# Fitting a helical minibinder to a DUF503 protein

How can a helical protein grip a surface that is partly oily and partly charged? Our target, a DUF503 domain-containing protein from Myxococcia, offers strands lined with alanine, valine and leucine beside an arginine-rich helical stretch. A binder must cover the nonpolar patch without stranding charged groups away from water. Nothing here is measured: all structures and binding effects are computed predictions.

Target sequence: MIVGACVVELHIEGAQSLKAKRGVIRSIVRRVRNEFNLAVSEIGGQDTWQYAALGLAAAGMDAATVRSVLERAGEFIEELHLARVLSADIEVVDLPHDERPWNPDGEEDEDED

Starting binder, 85 residues: PSEELKQRILKVFNIIAATAKGAPKEITENAKAGDFSEVETFMGQFPLLEFLMYELKDYGIIDLDEDIKEIEDLYEEALKVVKEN

Predicted complex (target, then binder):
């Protein structure tokens, strides 16, 4: 199974209060949740007027597909023109359930006897 | 596994855990203000987040029990606040 996560860092130009910034961020998060089959929430910058960090999470069977969904989400956010995307840091890992890297019950790959 | 792989897995989990904590806090605060517009969307995305956290835990590299417990408690609290309003 492929697990992907992304941190999207945003600059909210023209926000004149924390309340105004939070309204912009809520709108972005809601639109991403409705557009993509992924999870998204604000994860940082809650006390800063012009900055926010969003966390995104996705899963799938293929690394390229999981990465593509996260990349498209970042592009969608930028196309909303509600904030400027400063960065989109994507990390994708493969967690093969049936082929774990090691087994505590004496993996036969230890033939060094 | 390699230290690099462990750090990548830890990075992914930290982002997922932070994401999972953000939504129930938002839902709780919105419900107290009478805004329930996000509840259905939150309920739809939380099973994915929970699944991913347990997959990372079951992989066995990182002890995530306390983090998962905290997130599950936040989820339960958010649902209670929704029911009360």
């Amino acid at each position: 199974m492929i697990v992907g996560a992304c941190v999207v860092e945003l600059h909210i130009e023209g926000a004149q209060s924390l309340k105004a910034k939070r309204g912009v961020i809520r709108s972005i998060v809601r639109r991403v949740r409705n557009e993509f089959n992924l999870a998204v929430s604000e994860i940082g910058g809650q006390d800063t007027w012009q900055y926010a960090a969003l966390g995104l999470a996705a899963a799938g069977m293929d690394a390229a597909t999981v990465r593509s969904v996260l990349e498209r989400a970042g592009e969608f956010i930028e196309e909303l023109h509600l904030a400027r995307v400063l960065s989109a840091d994507i990390e994708v890992v493969d967690l093969p359930h049936d082929e774990r890297p090691w087994n505590p019950d004496g993996e036969e790959d230890e033939d060094e006897d | 596994p390699s230290e690099e792989l462990k750090q990548r897995i830890l990075k992914v989990f930290n982002i997922i855990a932070a994401t999972a904590k953000g939504a129930p806090k938002e839902i709780t605060e919105n419900a107290k203000a009478g805004d329930f517009s996000e509840v259905e969307t939150f309920m739809g995305q939380f099973p994915l987040l929970e699944f991913l956290m347990y997959e990372l835990k079951d992989y066995g590299i990182i002890d995530l029990d306390e983090d998962i417990k905290e997130i599950e408690d936040l989820y339960e609290e958010a649902l209670k606040v929704v029911k009360e309003n």

The binder uses its first two helices. Helix 1 sets I9, V12, I15 and T19 against the target's strands, while helix 2 brings L48, L49, F51, L52, L56 and Y59 to the nonpolar surface. Binder E26, D35 and E38 pair with target arginines. Each step makes a replacement in the running best, initially the starting binder, and is compared with it.

## 1. L56F

Binder L56, in helix 2, rests against target L95. With phenylalanine here, predicted affinity is about the same. The ring keeps L95 and also reaches target V3, so there seems to be room for a larger nonpolar group, though no clear reward. Leucine stays.

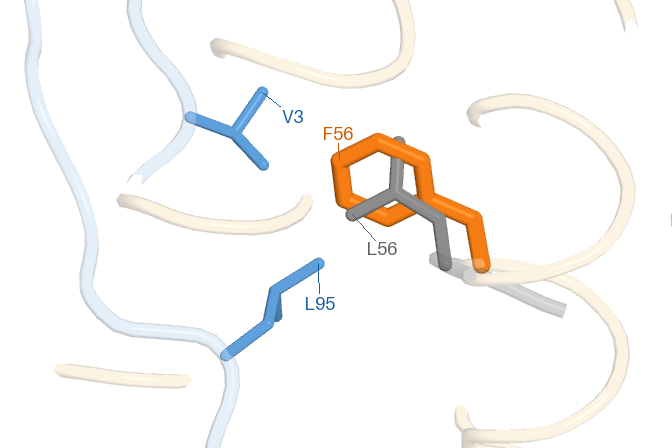
L56F beside target V3 and L95, with the old side chain gray, the new one orange and target residues blue, as in all close-ups. In every panel, a dashed line is a polar contact in that particular model; some don't hold up in repeat predictions, and the text doesn't count them.

## 2. Y59F

Farther along helix 2, Y59 lies against target L95 and P96. Removing its hydroxyl leaves the design level by the score. Phenylalanine makes the same contacts, suggesting that the ring does the work. The running best keeps tyrosine.

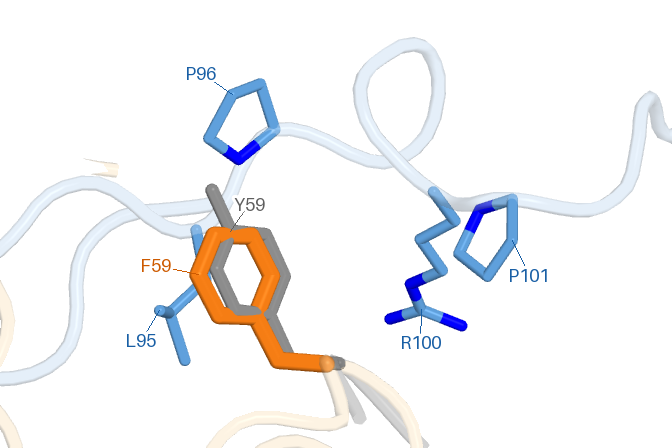
Y59F with target L95, P96, R100 and P101.

## 3. L56M

Flexible methionine now replaces the leucine that contacts target L95. Predicted affinity hardly moves. M56 only grazes L95, and binder E26 and E38 lose their salt bridges to target R33, so those interactions appear dispensable in this setting. The replacement is not kept.

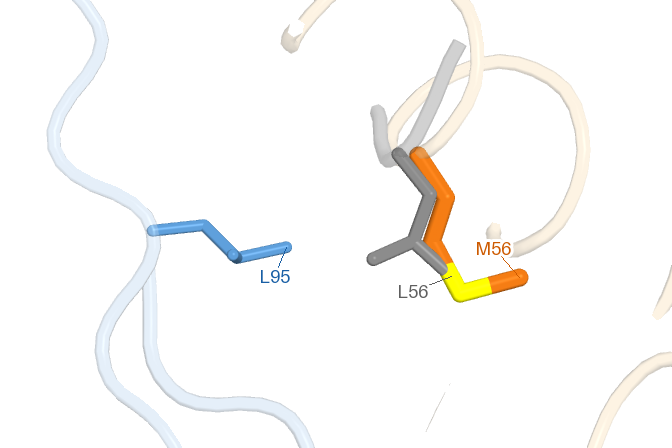
L56M next to target L95.

## 4. L52V

Binder L52, in helix 2, covers target V3 and A59. Shortening it to valine gives a design neither superior nor inferior by the score. V52 retains V3 but lets go of A59, a contact that probably contributes little. L52 remains.

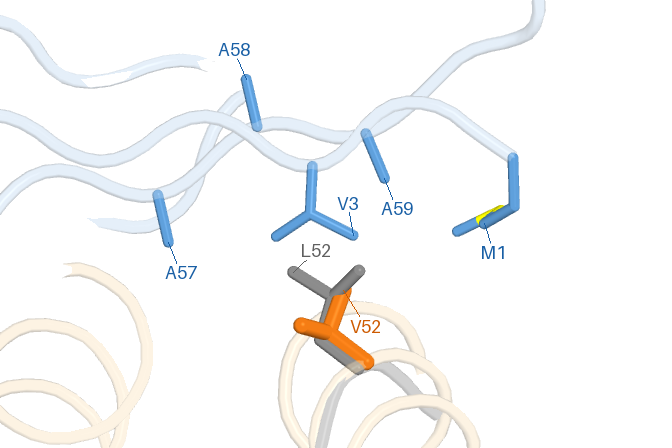
L52V facing target M1, V3, A57, A58 and A59.

## 5. I16R

In helix 1, I16 makes only light contact with target V3, A5 and A57. Arginine makes the design far inferior by the score, and no reliable binding arrangement emerges. A long, charged side chain probably cannot fit over these small nonpolar residues or stay hydrated there. Light contact evidently does not mean a position is free to vary. Isoleucine stays.

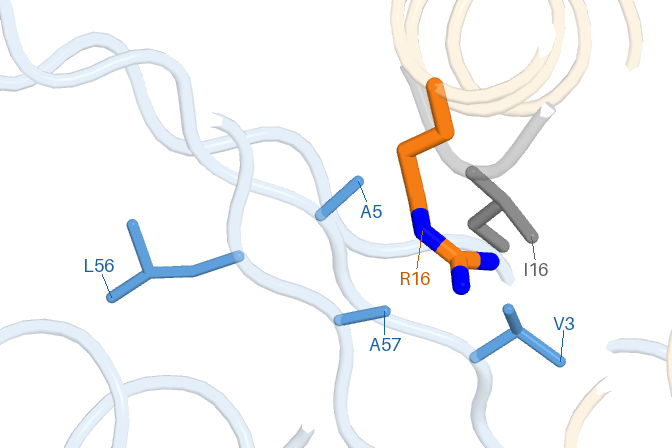
I16R laid onto the earlier design's pose, near target V3, A5, L56 and A57.

## 6. E55V

Binder E55, in helix 2, leans on target M1. Exchanging it for valine has no clear effect on predicted affinity. The shorter side chain merely brushes target M1 and L95, and the charge appears unnecessary. The running best is unchanged.

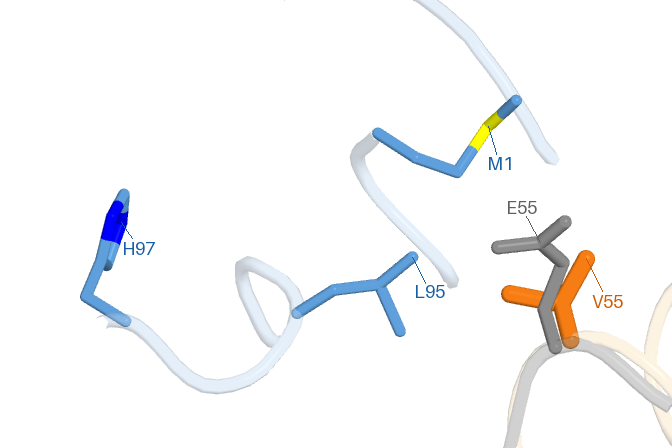
E55V near target M1, L95 and H97.

## 7. I15L

I15, in helix 1, sits on the target's strand residues A5 and V7. Its isomer leucine ties with it by the score. Both contacts survive, so nonpolar bulk seems to matter more than where the side chain branches. We continue with isoleucine.

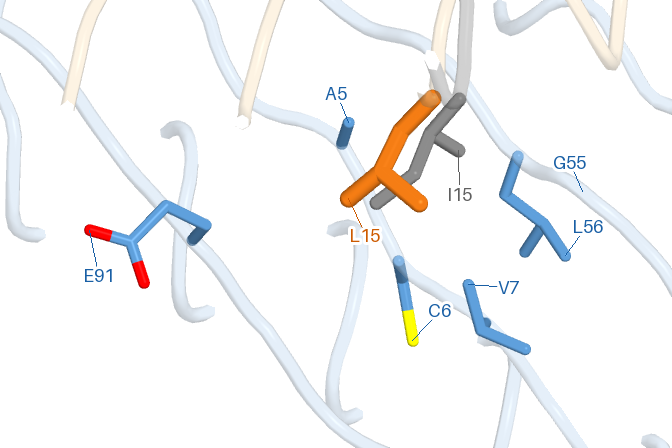
I15L among target A5, C6, V7, G55, L56 and E91.

## 8. R8E

R8, in helix 1, lies along target E91 and V93, forms a salt bridge with E91 and hydrogen-bonds to the target backbone at V92. Reversing its charge leaves predicted affinity roughly steady.

E8 retains just a faint contact with V93. The salt bridges from binder K11 to target D89 and from binder E38 to target R33 also disappear. Such pairs may be worth little when water can take a partner's place. The replacement is set aside.

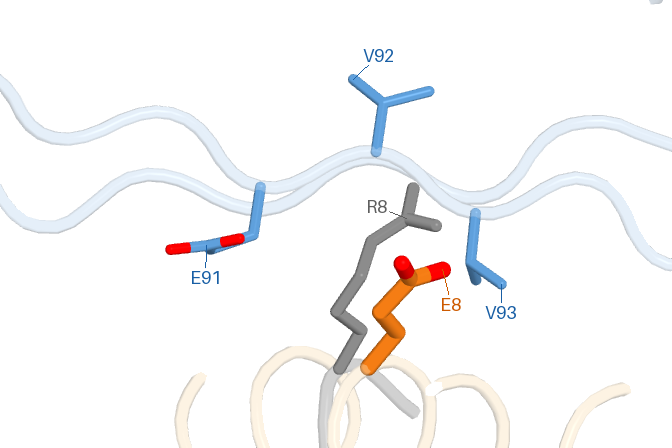
R8E opposite target E91, V92 and V93.

## 9. E38Q

Binder E38, in helix 2, rests against target R30 and forms salt bridges with both R30 and R33. Neutral glutamine comes out about even by the score. It hydrogen-bonds to R33, which may be enough to compensate for the lost ion pairs. Glutamate is retained.

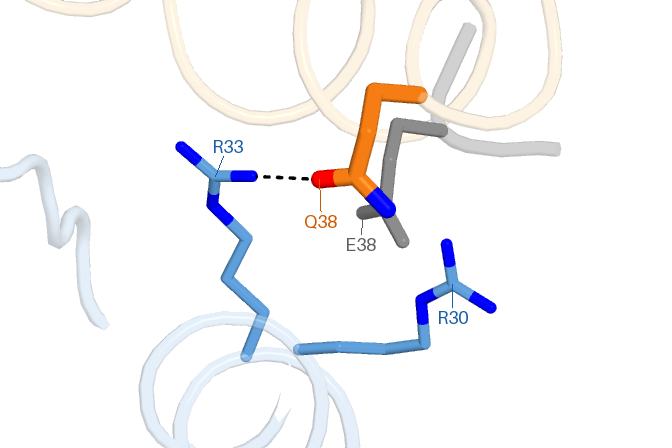
E38Q with target R30 and R33.

## 10. L48F

Binder L48, in helix 2, touches the target's loop residue L38. When phenylalanine takes its place, predicted affinity rises.

The ring leaves L38 for target A39, A58 and A59. Alanines project so little that they plausibly form a shallow floor, which a broad ring covers better than leucine. Binder L56 also gains target V3, although binder R8 packs less against target E91 and the salt bridges from binder E26 and E38 to target R33 are lost. L48F becomes the running best.

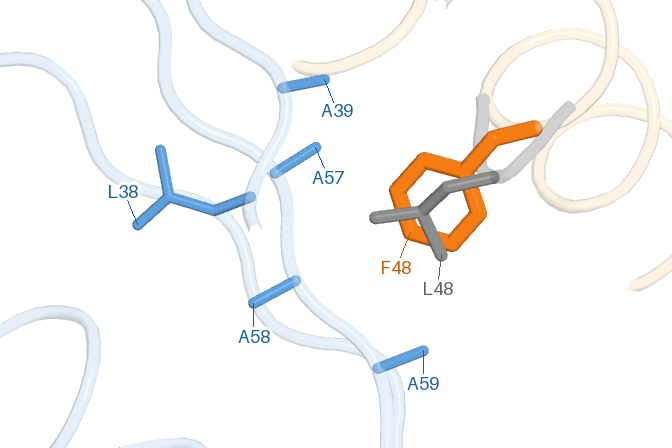
L48F with target L38, A39, A57, A58 and A59.

## 11. T19H

In the running best, T19 of helix 1 nestles against target V40, S41 and G55, and its backbone hydrogen-bonds to S41. With histidine, predicted affinity falls sharply.

H19 contacts target A39, V40, S41 and I43 and makes its own hydrogen bonds to S41. However, G55 and the original backbone bond are lost, as are binder Q45's bond to S41 and binder L49's contact with A39. The ring may be too bulky for the close approach that threonine allows. T19 stays.

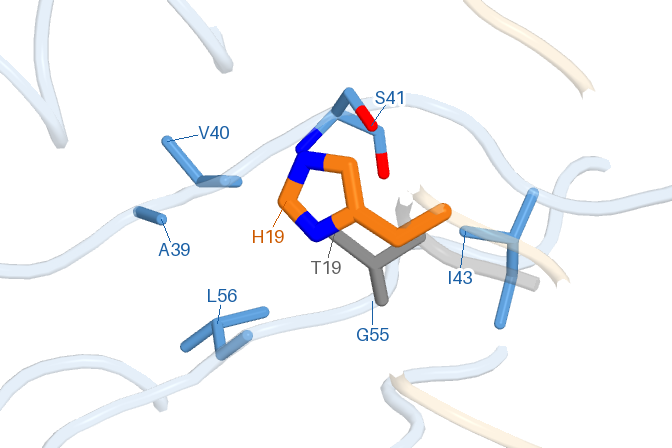
T19H among target A39, V40, S41, I43, G55 and L56.

## 12. R8V

Binder R8 still pairs with target E91, bonds to the V92 backbone and touches V93. Substituting valine yields a design far inferior by the score.

V8 contacts E91 and V93, but the binder shifts: its K11 leaves target D89 and E91 for A5, and its V12 loses E91. Losing arginine's polar bonds cannot be the whole explanation, since glutamate loses them harmlessly in step 8, albeit before L48F. Perhaps the nonpolar, β-branched valine suits this helical position poorly or encourages a different seating. Arginine is kept.

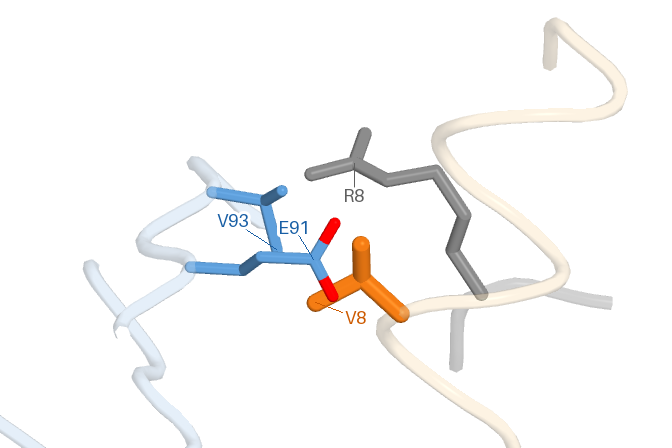
R8V near target E91 and V93, with the old binder laid onto the new pose.

## 13. L52V

This replacement returns with F48 present, a setting in which binder L52 touches target M1 and V3. Predicted affinity is again essentially unchanged. Valine holds V3 alone; binder L56 loses V3, while binder Y59 gains a hydrogen bond to the target backbone at P96. Small losses and gains may cancel. Leucine stays.

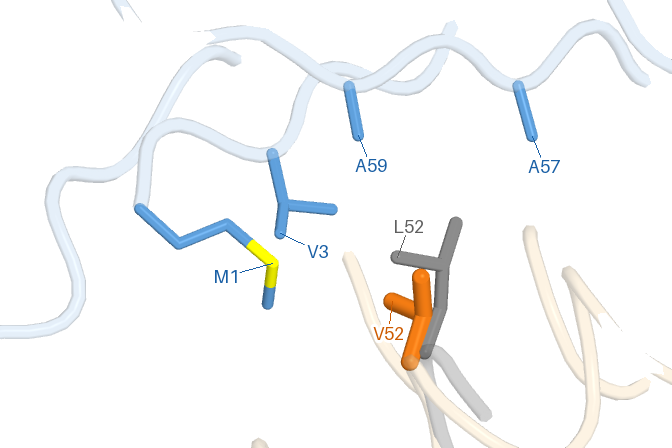
L52V in the F48 design, with target M1, V3, A57 and A59.

## 14. F42D

Binder F42, in helix 2, just skims target V40 and S41. Aspartate brings a steep fall in predicted affinity, and the binder can no longer be placed with confidence. Those slight contacts do not explain so large an effect. The ring may support the binder's own core, or a carboxylate may be costly to bury here. F42 is retained.

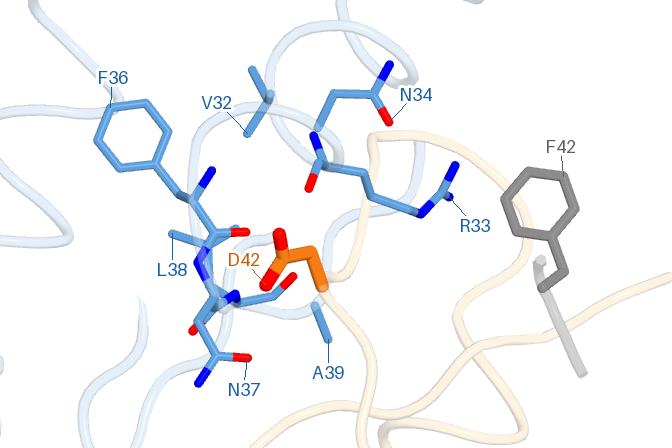
F42D laid onto the earlier design's pose, near target V32, R33, L38 and A39.

## 15. L56K

Binder L56 now contacts both V3 and L95 of the target. The lysine variant is far inferior by the score, and its position on the target is uncertain. Since phenylalanine and methionine are tolerated in the starting design, the likely problem is a charge in nonpolar surroundings rather than side-chain shape. The replacement is dropped.

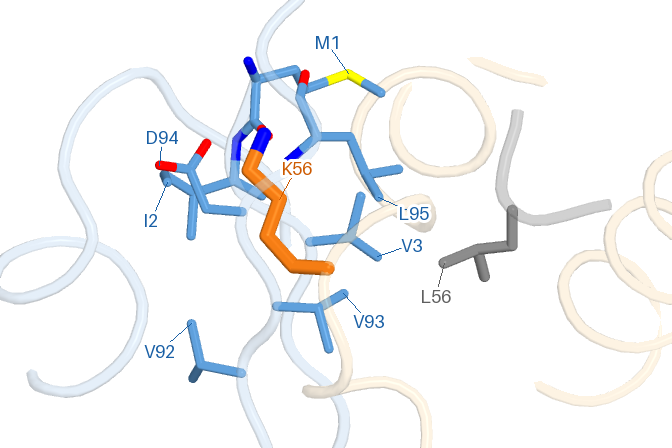
L56K laid onto the earlier design's pose, near target M1, V3, V93 and L95.

## 16. T41A

Binder T41, in helix 2, lies against target R33. Trimming it to alanine makes the design superior by the score. A41 still touches R33, and the only other change is that binder Q45 loses its hydrogen bond to target S41, so the contacts offer no explanation. Alanine's stronger preference for helices is one possibility. The running best is now L48F/T41A.

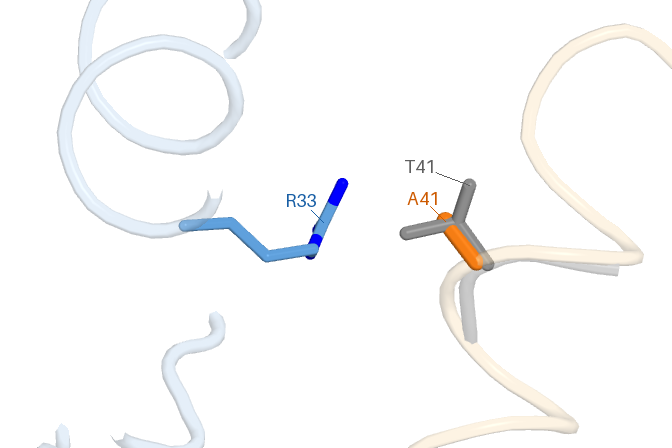
T41A against target R33.

## 17. E55P

Proline replaces binder E55, which rests on target M1. Predicted affinity falls a long way, and no dependable complex is modelled. Valine's tolerance in step 6 argues against the missing charge as the cause. More likely, proline, which lacks a backbone NH, disrupts helix 2 among its contacting residues. E55 stays.

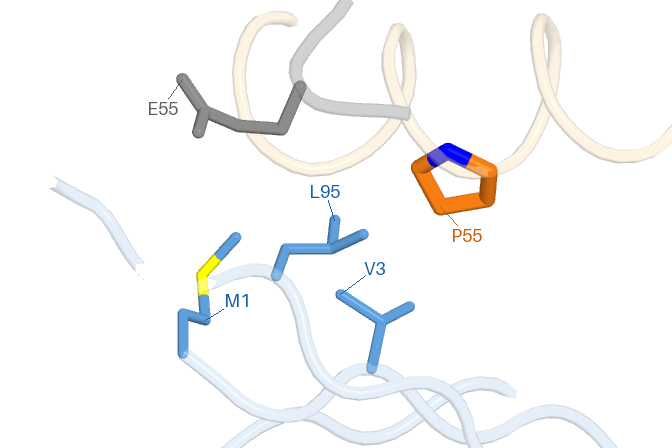
E55P laid onto the earlier design's pose, with target M1, V3 and L95.

## 18. S37E

Binder S37, early in helix 2, has no persistent contact with the target. With glutamate, predicted affinity rises greatly.

E37 makes no lasting contact either. Instead, binder E29 takes over from binder D35 in pairing with target R26, and binder F42 settles against target V29. The effect is presumably indirect: glutamate may stabilize the start of the helix or strengthen the attraction to the target's arginines. The replacement is carried forward.

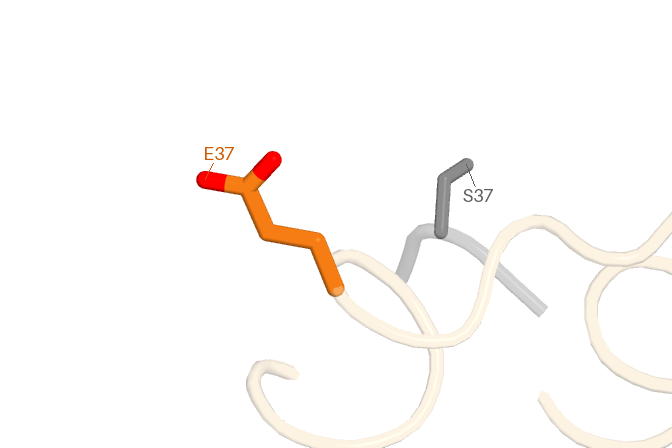
S37E with the old binder laid onto the new pose and no target residue close enough to draw.

## The resulting design

The best design overall is S37E/T41A/L48F. It is far superior to the start by the score, and its interface is predicted with confidence.

Final sequence: PSEELKQRILKVFNIIAATAKGAPKEITENAKAGDFEEVEAFMGQFPFLEFLMYELKDYGIIDLDEDIKEIEDLYEEALKVVKEN

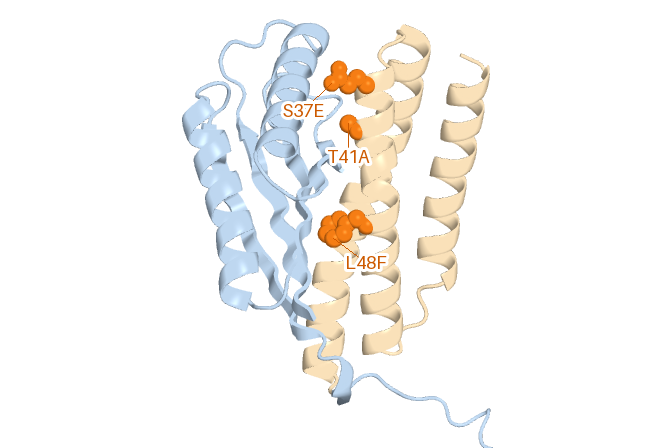
The final complex, with the target pale blue, the binder pale orange and the side chains that differ from the start as orange spheres.

## What this target wants

The predictions favor a nonpolar face over the target's strands. Binder F48 covers target A39 and A57 to A59, with I15 and I16 over target A5, V7 and A57. Binder L52, L56 and Y59 extend the cover across target M1, V3, L95 and P96. An aromatic ring is preferred to leucine at binder position 48, whereas positions 15, 52, 56 and 59 accept other hydrophobic side chains. Compact T19 suits the approach to target S41 and G55.

Toward the target's helical stretch, the predictions favor phenylalanine at binder position 42, alanine at 41 and glutamate at 37. Binder E26, E29 and E38 meet target R22, R26 and R33, although E26 also lies near the like-charged target E42. The individual salt bridges tested, at binder positions 8 and 38, appear expendable.

The choices to avoid, by these predictions, are arginine at binder position 16, aspartate at 42 and lysine at 56, each a charge in place of a hydrophobic group, along with histidine at 19, valine at 8 and proline at 55.